# Substitutions in a minibinder against a bacterial ASCH domain protein

The target, a bacterial ASCH domain-containing protein: MVFLHGSYDPHPAGRRLTPQPDRAEAWEGLEFVRVLERYRPAWGIPHAEAVFLCEDPDHLDPCGAPLDHVVEVSPEGAFTRHDQNWISRICCLLDDHTPDHPEIARAAEAYWAGHPHPDGPVWEIRCRSALVTRARPDLSLNDLEMNF

The starting design, a minibinder of 93 residues: MEYRLILHSMRRNPFEIETEEGRIVPAYPYYAELVDEEGRRRIAGVVQLILDPEELAKGRARYRILQKASEEDAEIIRELLTRRLREKYGSRA

The two are predicted to dock like this:
């Protein structure tokens, strides 16, 4: 089983990846992040305390991971899997509803519970730290190109 | 300040939505990332591209901004995305 992390910066083998508060803060301007935090269970790793991984290289971009530098990693300690398709569902619902809407709550709870979305899954992994095992330049893409 | 817009597709399969004209069309959500002149990058929103074949035949691609980090970021995304879509589809009209 292979775990992958996309990063803006290169990381050599042996580096320990830990949460980056400045980058987490940038995401907090997005309402869906606050919705997920609102419904986070006590055992859930908060966005600001997470390192985000994928098991499938095709899931990195959909999960919002940078593709500048992709590395293989070994998660340290517990990790949880979440279907990021619930995030796109939440974003669509937030366009038409306030954050307290029952369908938004159900989607956020499904995300945290690790339930697969019917259209998925696209697995987003949260852990508190990960050890870089090797670079994967074969999986990196030029970030200047629009994929649509 | 000038920005570049990078879109990250959030889904393998589109949503289906109904247009005001009553057509069921695919809609594709993307994380919208802004890159400034110094190379600093941030996710500034979530956009949804609405690919209505009849509008595309006329050179028009529609979109919605579903999430925004700020109103300023939304305006930057709108300018860049509108320009990008005009360049990509506008010659079909």
């Amino acid at each position: 089983m292979v775990f992958l992390h996309g990063s803006y910066d290169p990381h050599p083998a042996g580096r320990r990846l830990t949460p980056q508060p400045d980058r987490a803060e940038a995401w907090e301007g997005l309402e869906f992040v606050r919705v997920l935090e609102r419904y986070r269970p006590a055992w859930g790793i908060p966005h600001a305390e997470a390192v985000f991984l994928c098991e499938d290289p095709d899931h990195l971009d959909p999960c919002g991971a940078p593709l500048d530098h992709v590395v293989e990693v070994s998660p340290e300690g517990a990790f949880t899997r979440h279907d990021q398709n619930w995030i796109s569902r939440i974003c669509c619902l937030l366009d038409d509803h306030t954050p307290d809407h029952p369908e938004i709550a159900r989607a956020a709870e499904a995300y945290w519970a690790g339930h697969p979305h019917p259209d998925g899954p696209v697995w987003e992994i949260r852990c508190r730290s990960a050890l870089v095992t090797r670079a994967r330049p074969d999986l990196s893409l030029n970030d200047l190109e629009m994929n649509f | 300040m000038e920005y570049r817009l990078i879109l990250h597709s959030m889904r393998r399969n589109p949503f289906e939505i109904e247009t005001e004209e009553g057509r069921i069309v695919p809609a594709y959500p993307y994380y919208a990332e802004l890159v400034d002149e110094e190379g600093r990058r941030r996710i500034a929103g979530v956009v949804q591209l609405i690919l209505d074949p009849e509008e595309l035949a006329k050179g028009r691609a529609r979109y919605r901004i579903l999430q925004k980090a700020s109103e300023e970021d939304a305006e930057i995304i709108r300018e860049l995305l509108t320009r990008r879509l005009r360049e990509k589809y506008g010659s079909r009209a």

The site spanned several target helices and loops. It offered an aromatic patch at W27 and F32, a stretch from D61 to G64, a helical face from Q84 to D95, and a tail ending in F148. The binder met these with its strands, the loop at positions 10 to 12, and its second helix. All structures and binding changes here were computed, and none was confirmed by measurement. Each step modified the incumbent, the best design so far.

1. The first step substituted Y to I at position 31. The predicted outcome was a loss of affinity. On the binder's third strand, tyrosine had lain against the target's W27, F32, C63 and G64, whereas isoleucine reached only W27. A short, branched side chain probably could not span this patch as a ring did, and Y31 stayed.

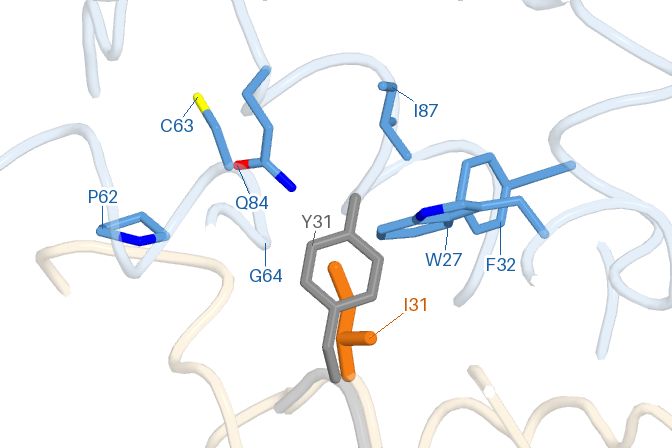
Y to I at position 31, with the old side chain in gray, the new one in orange, and target residues including W27, F32, C63 and G64 in blue. Dashes in these pictures mark polar contacts in a single prediction; some don't hold up in repeat predictions, and the text doesn't count them.

2. Pairing R to W at position 4 with V to F at position 46 greatly weakened predicted affinity, and both were dropped. R4 had grazed the target's D143, and tryptophan found no lasting partner. F46 met the target's C91, as valine had, while the binder's M10 lost its hold on target Q84 and I87. Added bulk may have shifted the fit, but neither substitution could be blamed separately.

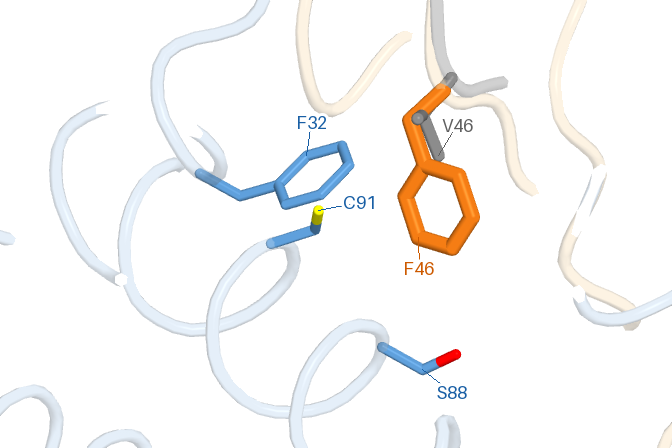
V to F at position 46, with target residues F32, S88 and C91.

3. When it came to L to F at position 66, modelled binding got worse. Leucine, on the fifth strand, had rested against the target's C91, C92 and D95, and phenylalanine gave up C91. The rigid ring seemed to fit this helical surface less well, so L66 remained.

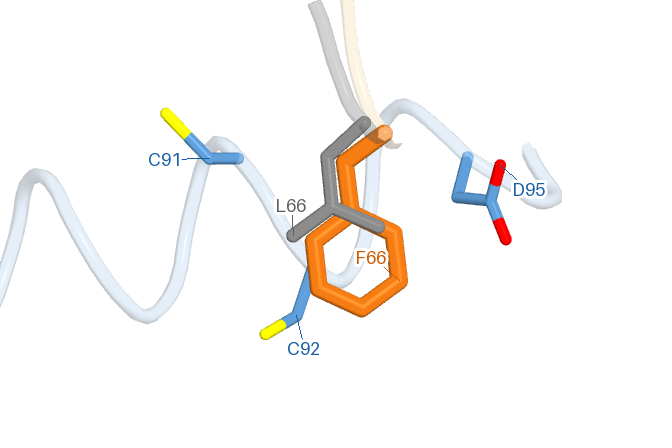
L to F at position 66, with target residues C91, C92 and D95.

4. For P to M at position 29, the prediction was a gain of affinity. Proline, on the third strand, had only brushed the target's S88. Methionine settled against both S88 and C92, and the binder's Y31 gained a hydrogen bond to target Q84. A longer, flexible side chain probably filled space beside the helix, and removing proline may also have suited the strand. This design became the incumbent.

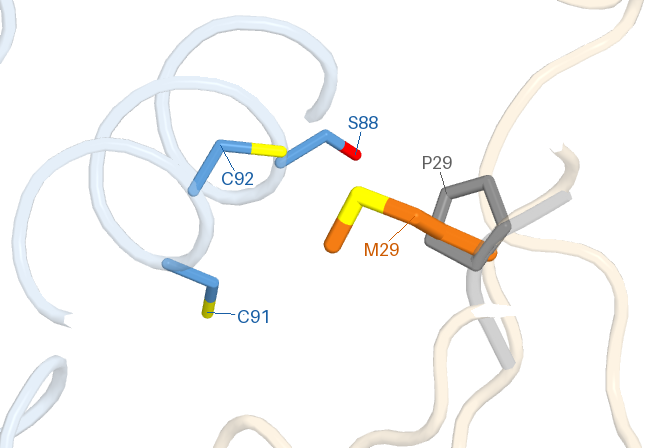
P to M at position 29, with target residues S88, C91 and C92.

5. Substituting R to K at position 11 left predicted affinity about as it was. This loop residue kept its salt bridge to the target's D119, trading contact with target S88 for a hydrogen bond to N85. The two positive side chains appeared roughly interchangeable, and the incumbent stood.

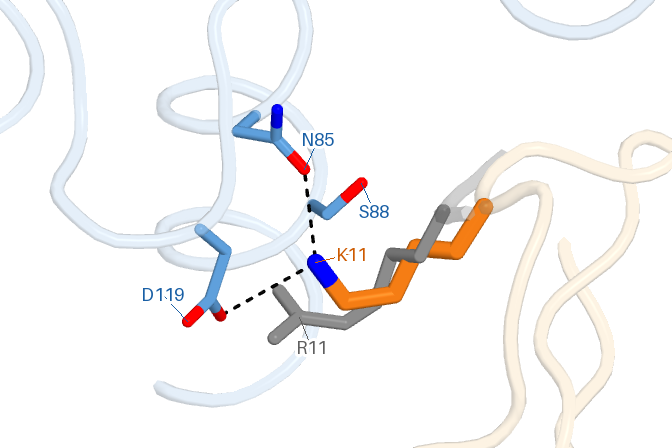
R to K at position 11, with target residues N85, S88 and D119.

6. With H to K at position 8 and R to G at position 11, modelled binding got better. On the first strand, K8 hydrogen-bonded to the backbone of target G64, where histidine had bonded to D61. G11 gave up the salt bridge to target D119 but bonded backbone to backbone with P62, and the binder's R12 gained a backbone hydrogen bond to target N85. Glycine may have let the loop sit closer, though the credit belonged to the pair. Both were carried forward.

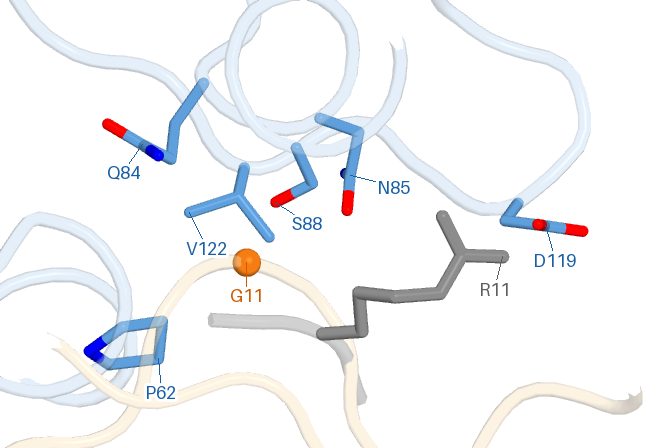
R to G at position 11, with target residues including P62, N85, S88 and D119.

7. Next came G to F at position 11, and the predicted outcome was a large loss of affinity. The ring leaned on the target's N85 and S88, but the backbone bond to P62 disappeared, as did the bonds from binder R12 to target N85 and P121. A bulky side chain probably pushed the loop out of place. G11 stayed.

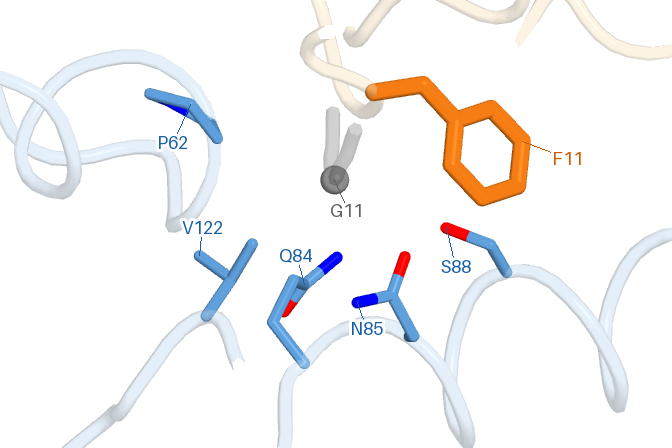
G to F at position 11, with target residues including P62, N85 and S88.

8. Combining K to R at position 8 with G to F at position 11 sharply weakened predicted affinity, and neither was kept. R8 exchanged the target's G64 for a salt bridge with D61 and a hydrogen bond to the A65 backbone. F11 lost the backbone bond to target P62 and only skimmed P62 and V122. Given step 7, phenylalanine was probably enough to explain the drop.

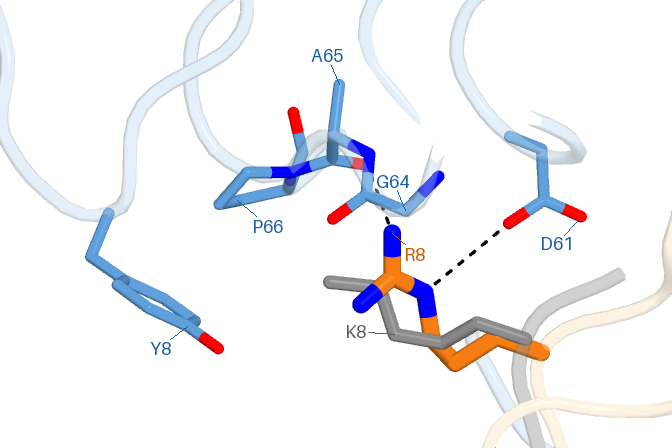
K to R at position 8, with target residues including D61, G64 and A65.

9. As for K to E at position 88, modelled binding stayed about where it was. Both side chains lay against the target's F148 from the binder's second helix, suggesting that this contact depended little on charge. The incumbent kept lysine.

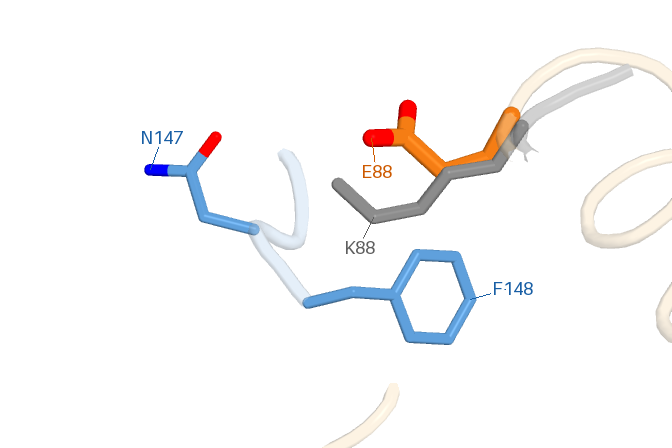
K to E at position 88, with target residues N147 and F148.

10. For G to Y at position 11, the prediction was a large loss of affinity. Like phenylalanine in step 7, tyrosine touched the target's N85 and S88 while the loop lost its hydrogen bonds to target P62, N85 and P121. A hydroxyl evidently did not offset the ring's bulk, and glycine remained.

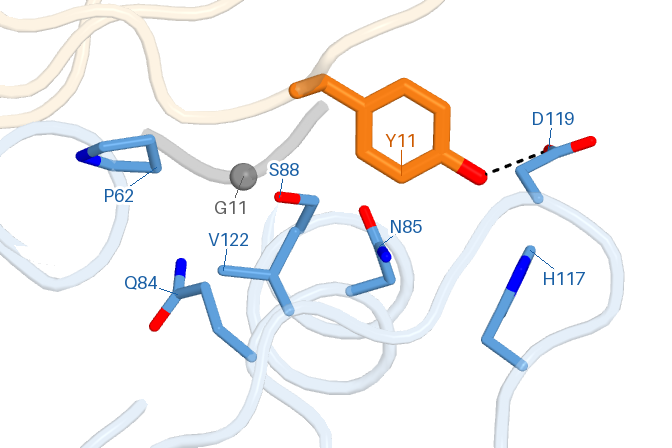
G to Y at position 11, with target residues including P62, N85, S88 and V122.

11. Substituting Y to F at position 31 left predicted affinity essentially unchanged, so tyrosine stayed. Phenylalanine lost the hydrogen bond to the target's Q84 but still covered W27, F32 and G64. Set beside the isoleucine of step 1, this suggested that the aromatic ring mattered more than its hydroxyl.

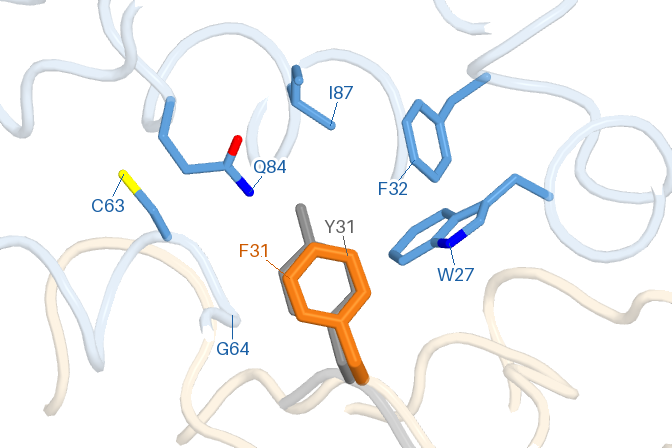
Y to F at position 31, with target residues including W27, F32, G64 and Q84.

12. When it came to G to W at position 11 with R to L at position 12, modelled binding got much worse. W11 met the target's S88 and lost the backbone bond to P62. L12 lay against target D58, H59 and V122, without arginine's bonds to N85 and P121. The result matched the other rings at position 11, although leucine's share was unknown. Both were discarded.

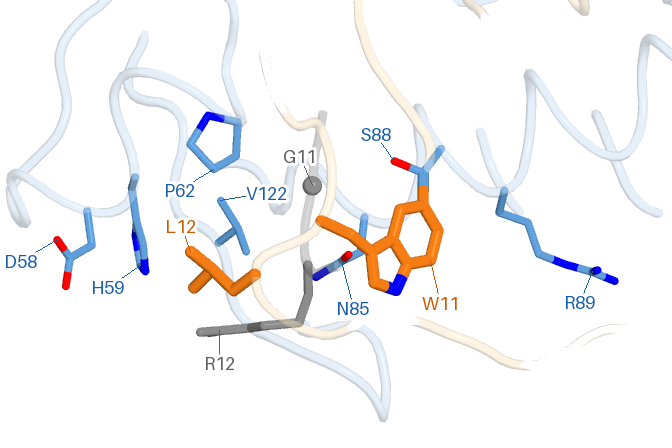
G to W at position 11 and R to L at position 12, with target residues including D58, H59, P62, S88 and V122.

13. For F to A at position 15, the predicted outcome was no real change in affinity. This second-strand phenylalanine had touched the target's S88 and C92 in the starting design, but had lost those contacts by this step. Alanine had no stable partner either, which probably explained why removing the ring mattered so little. The incumbent stood.

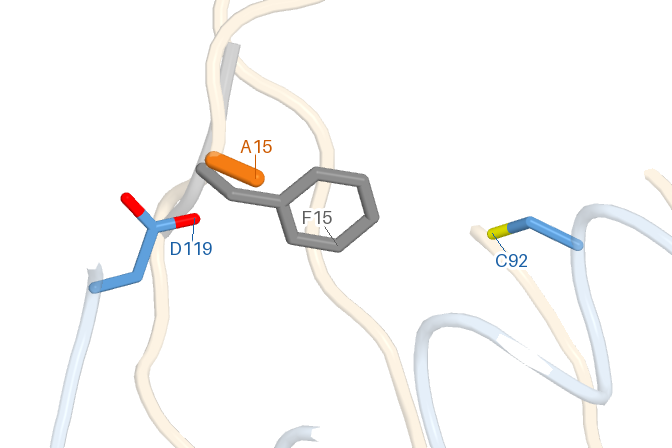
F to A at position 15, with target residues C92 and D119.

14. Together, R to K at position 64 and K to V at position 68 left predicted affinity much as it was. On the fifth strand, K64 preserved the salt bridge to the target's D95, and V68, like the lysine before it, hardly reached target G29 and L30. Each behaved much like the residue it replaced, and neither was adopted.

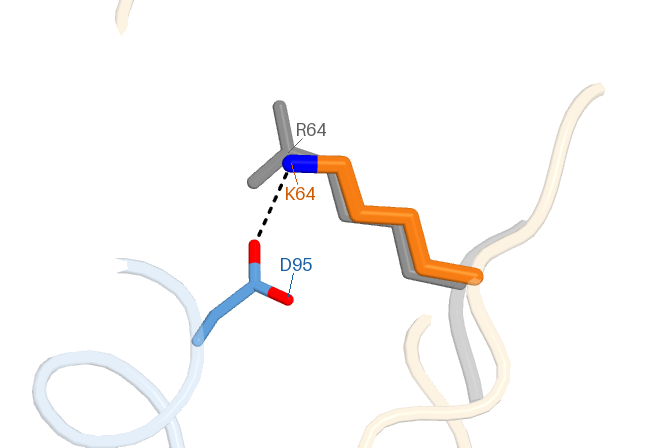
R to K at position 64, with target residue D95.

15. With Q to K at position 48, modelled binding got better. Both residues, on the fourth strand, made only glancing contact with the target's C92, so direct contacts did not explain the gain. Elsewhere, binder M10 gained a backbone hydrogen bond to target S88 and contact with C91, and binder Y30 returned to target F148, while binder R41 lost a salt bridge to target D143. The effect may have been indirect. This design became the incumbent.

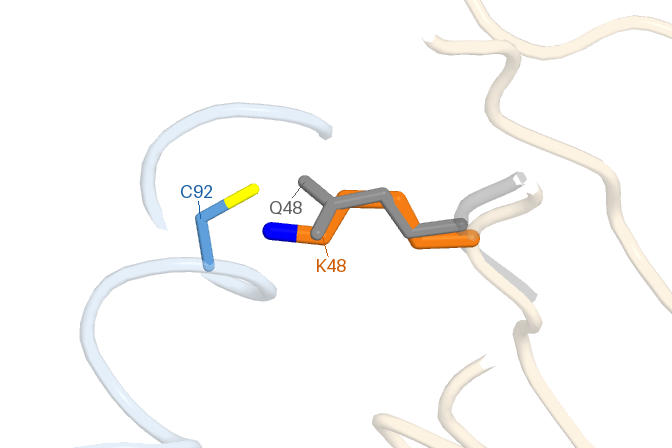
Q to K at position 48, with target residue C92.

16. For Y to R at position 30, the prediction was little change in affinity. Tyrosine, on the third strand, had touched the target's F148, whereas arginine made no consistent contact. Other binder residues also surrounded F148, perhaps making this ring dispensable. Y30 stayed.

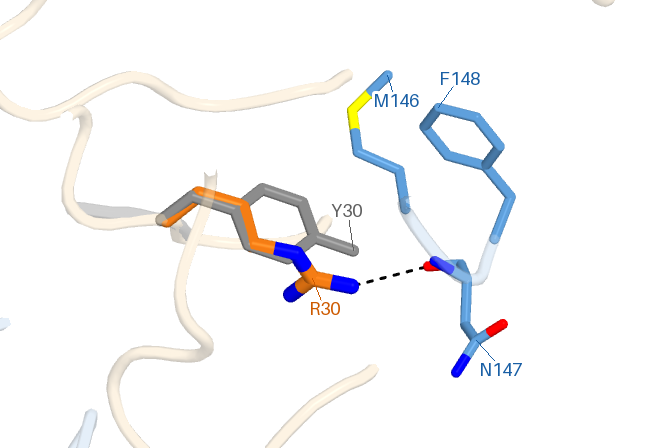
Y to R at position 30, with target residues M146, N147 and F148.

17. On its own, K to R at position 8 left predicted affinity about the same, and lysine was retained. Arginine lost the hydrogen bond to the target's G64 backbone but added one to target Y8, along with contact with P66 and a salt bridge to D68. The extra partners brought no apparent benefit, and the neutral result supported blaming phenylalanine in step 8.

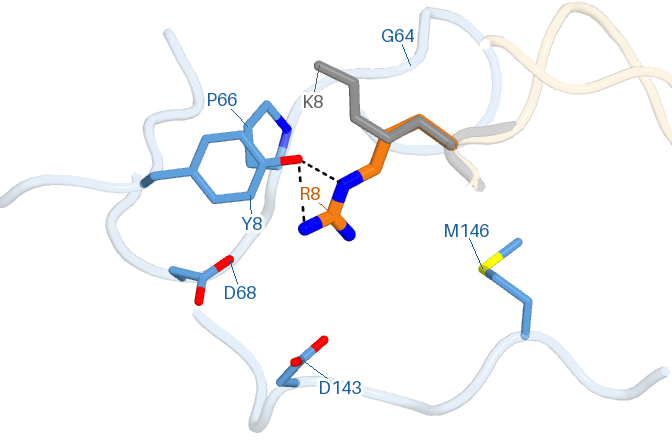
K to R at position 8, with target residues including Y8, G64, P66 and D68.

The best design came from step 15 and was predicted to bind far better than the starting one. It carried H to K at position 8, R to G at position 11, P to M at position 29 and Q to K at position 48.

Its sequence: MEYRLILKSMGRNPFEIETEEGRIVPAYMYYAELVDEEGRRRIAGVVKLILDPEELAKGRARYRILQKASEEDAEIIRELLTRRLREKYGSRA

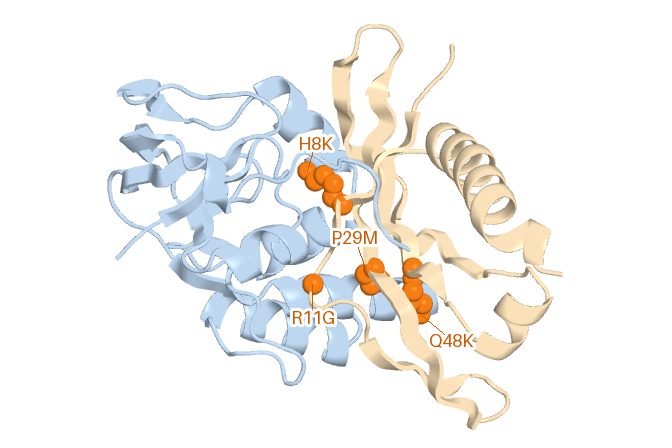
The final complex, with the target in pale blue, the binder in pale orange and the side chains that differ from the start as orange spheres.

Against this target, the predictions favored an aromatic ring, Y or F, at binder position 31 to cover the target's W27 and F32. Along the target helix bearing S88, C91 and C92, they favored methionine over proline at position 29 and leucine over phenylalanine at 66, with either R or K at 64 pairing with target D95. They also favored glycine at 11, bonded to the backbone of target P62, together with a long, positive side chain at 8. Lysine at 48 was preferred for reasons that remained unclear. The binder's second helix helped enclose target F148, where individual substitutions at 30 and 88 were tolerated.

Above all, the predictions argued against an aromatic side chain at position 11, which consistently cost the loop its backbone hydrogen bonds to target P62 and N85. They also disfavored isoleucine at 31 and the combination of tryptophan at 4 with phenylalanine at 46.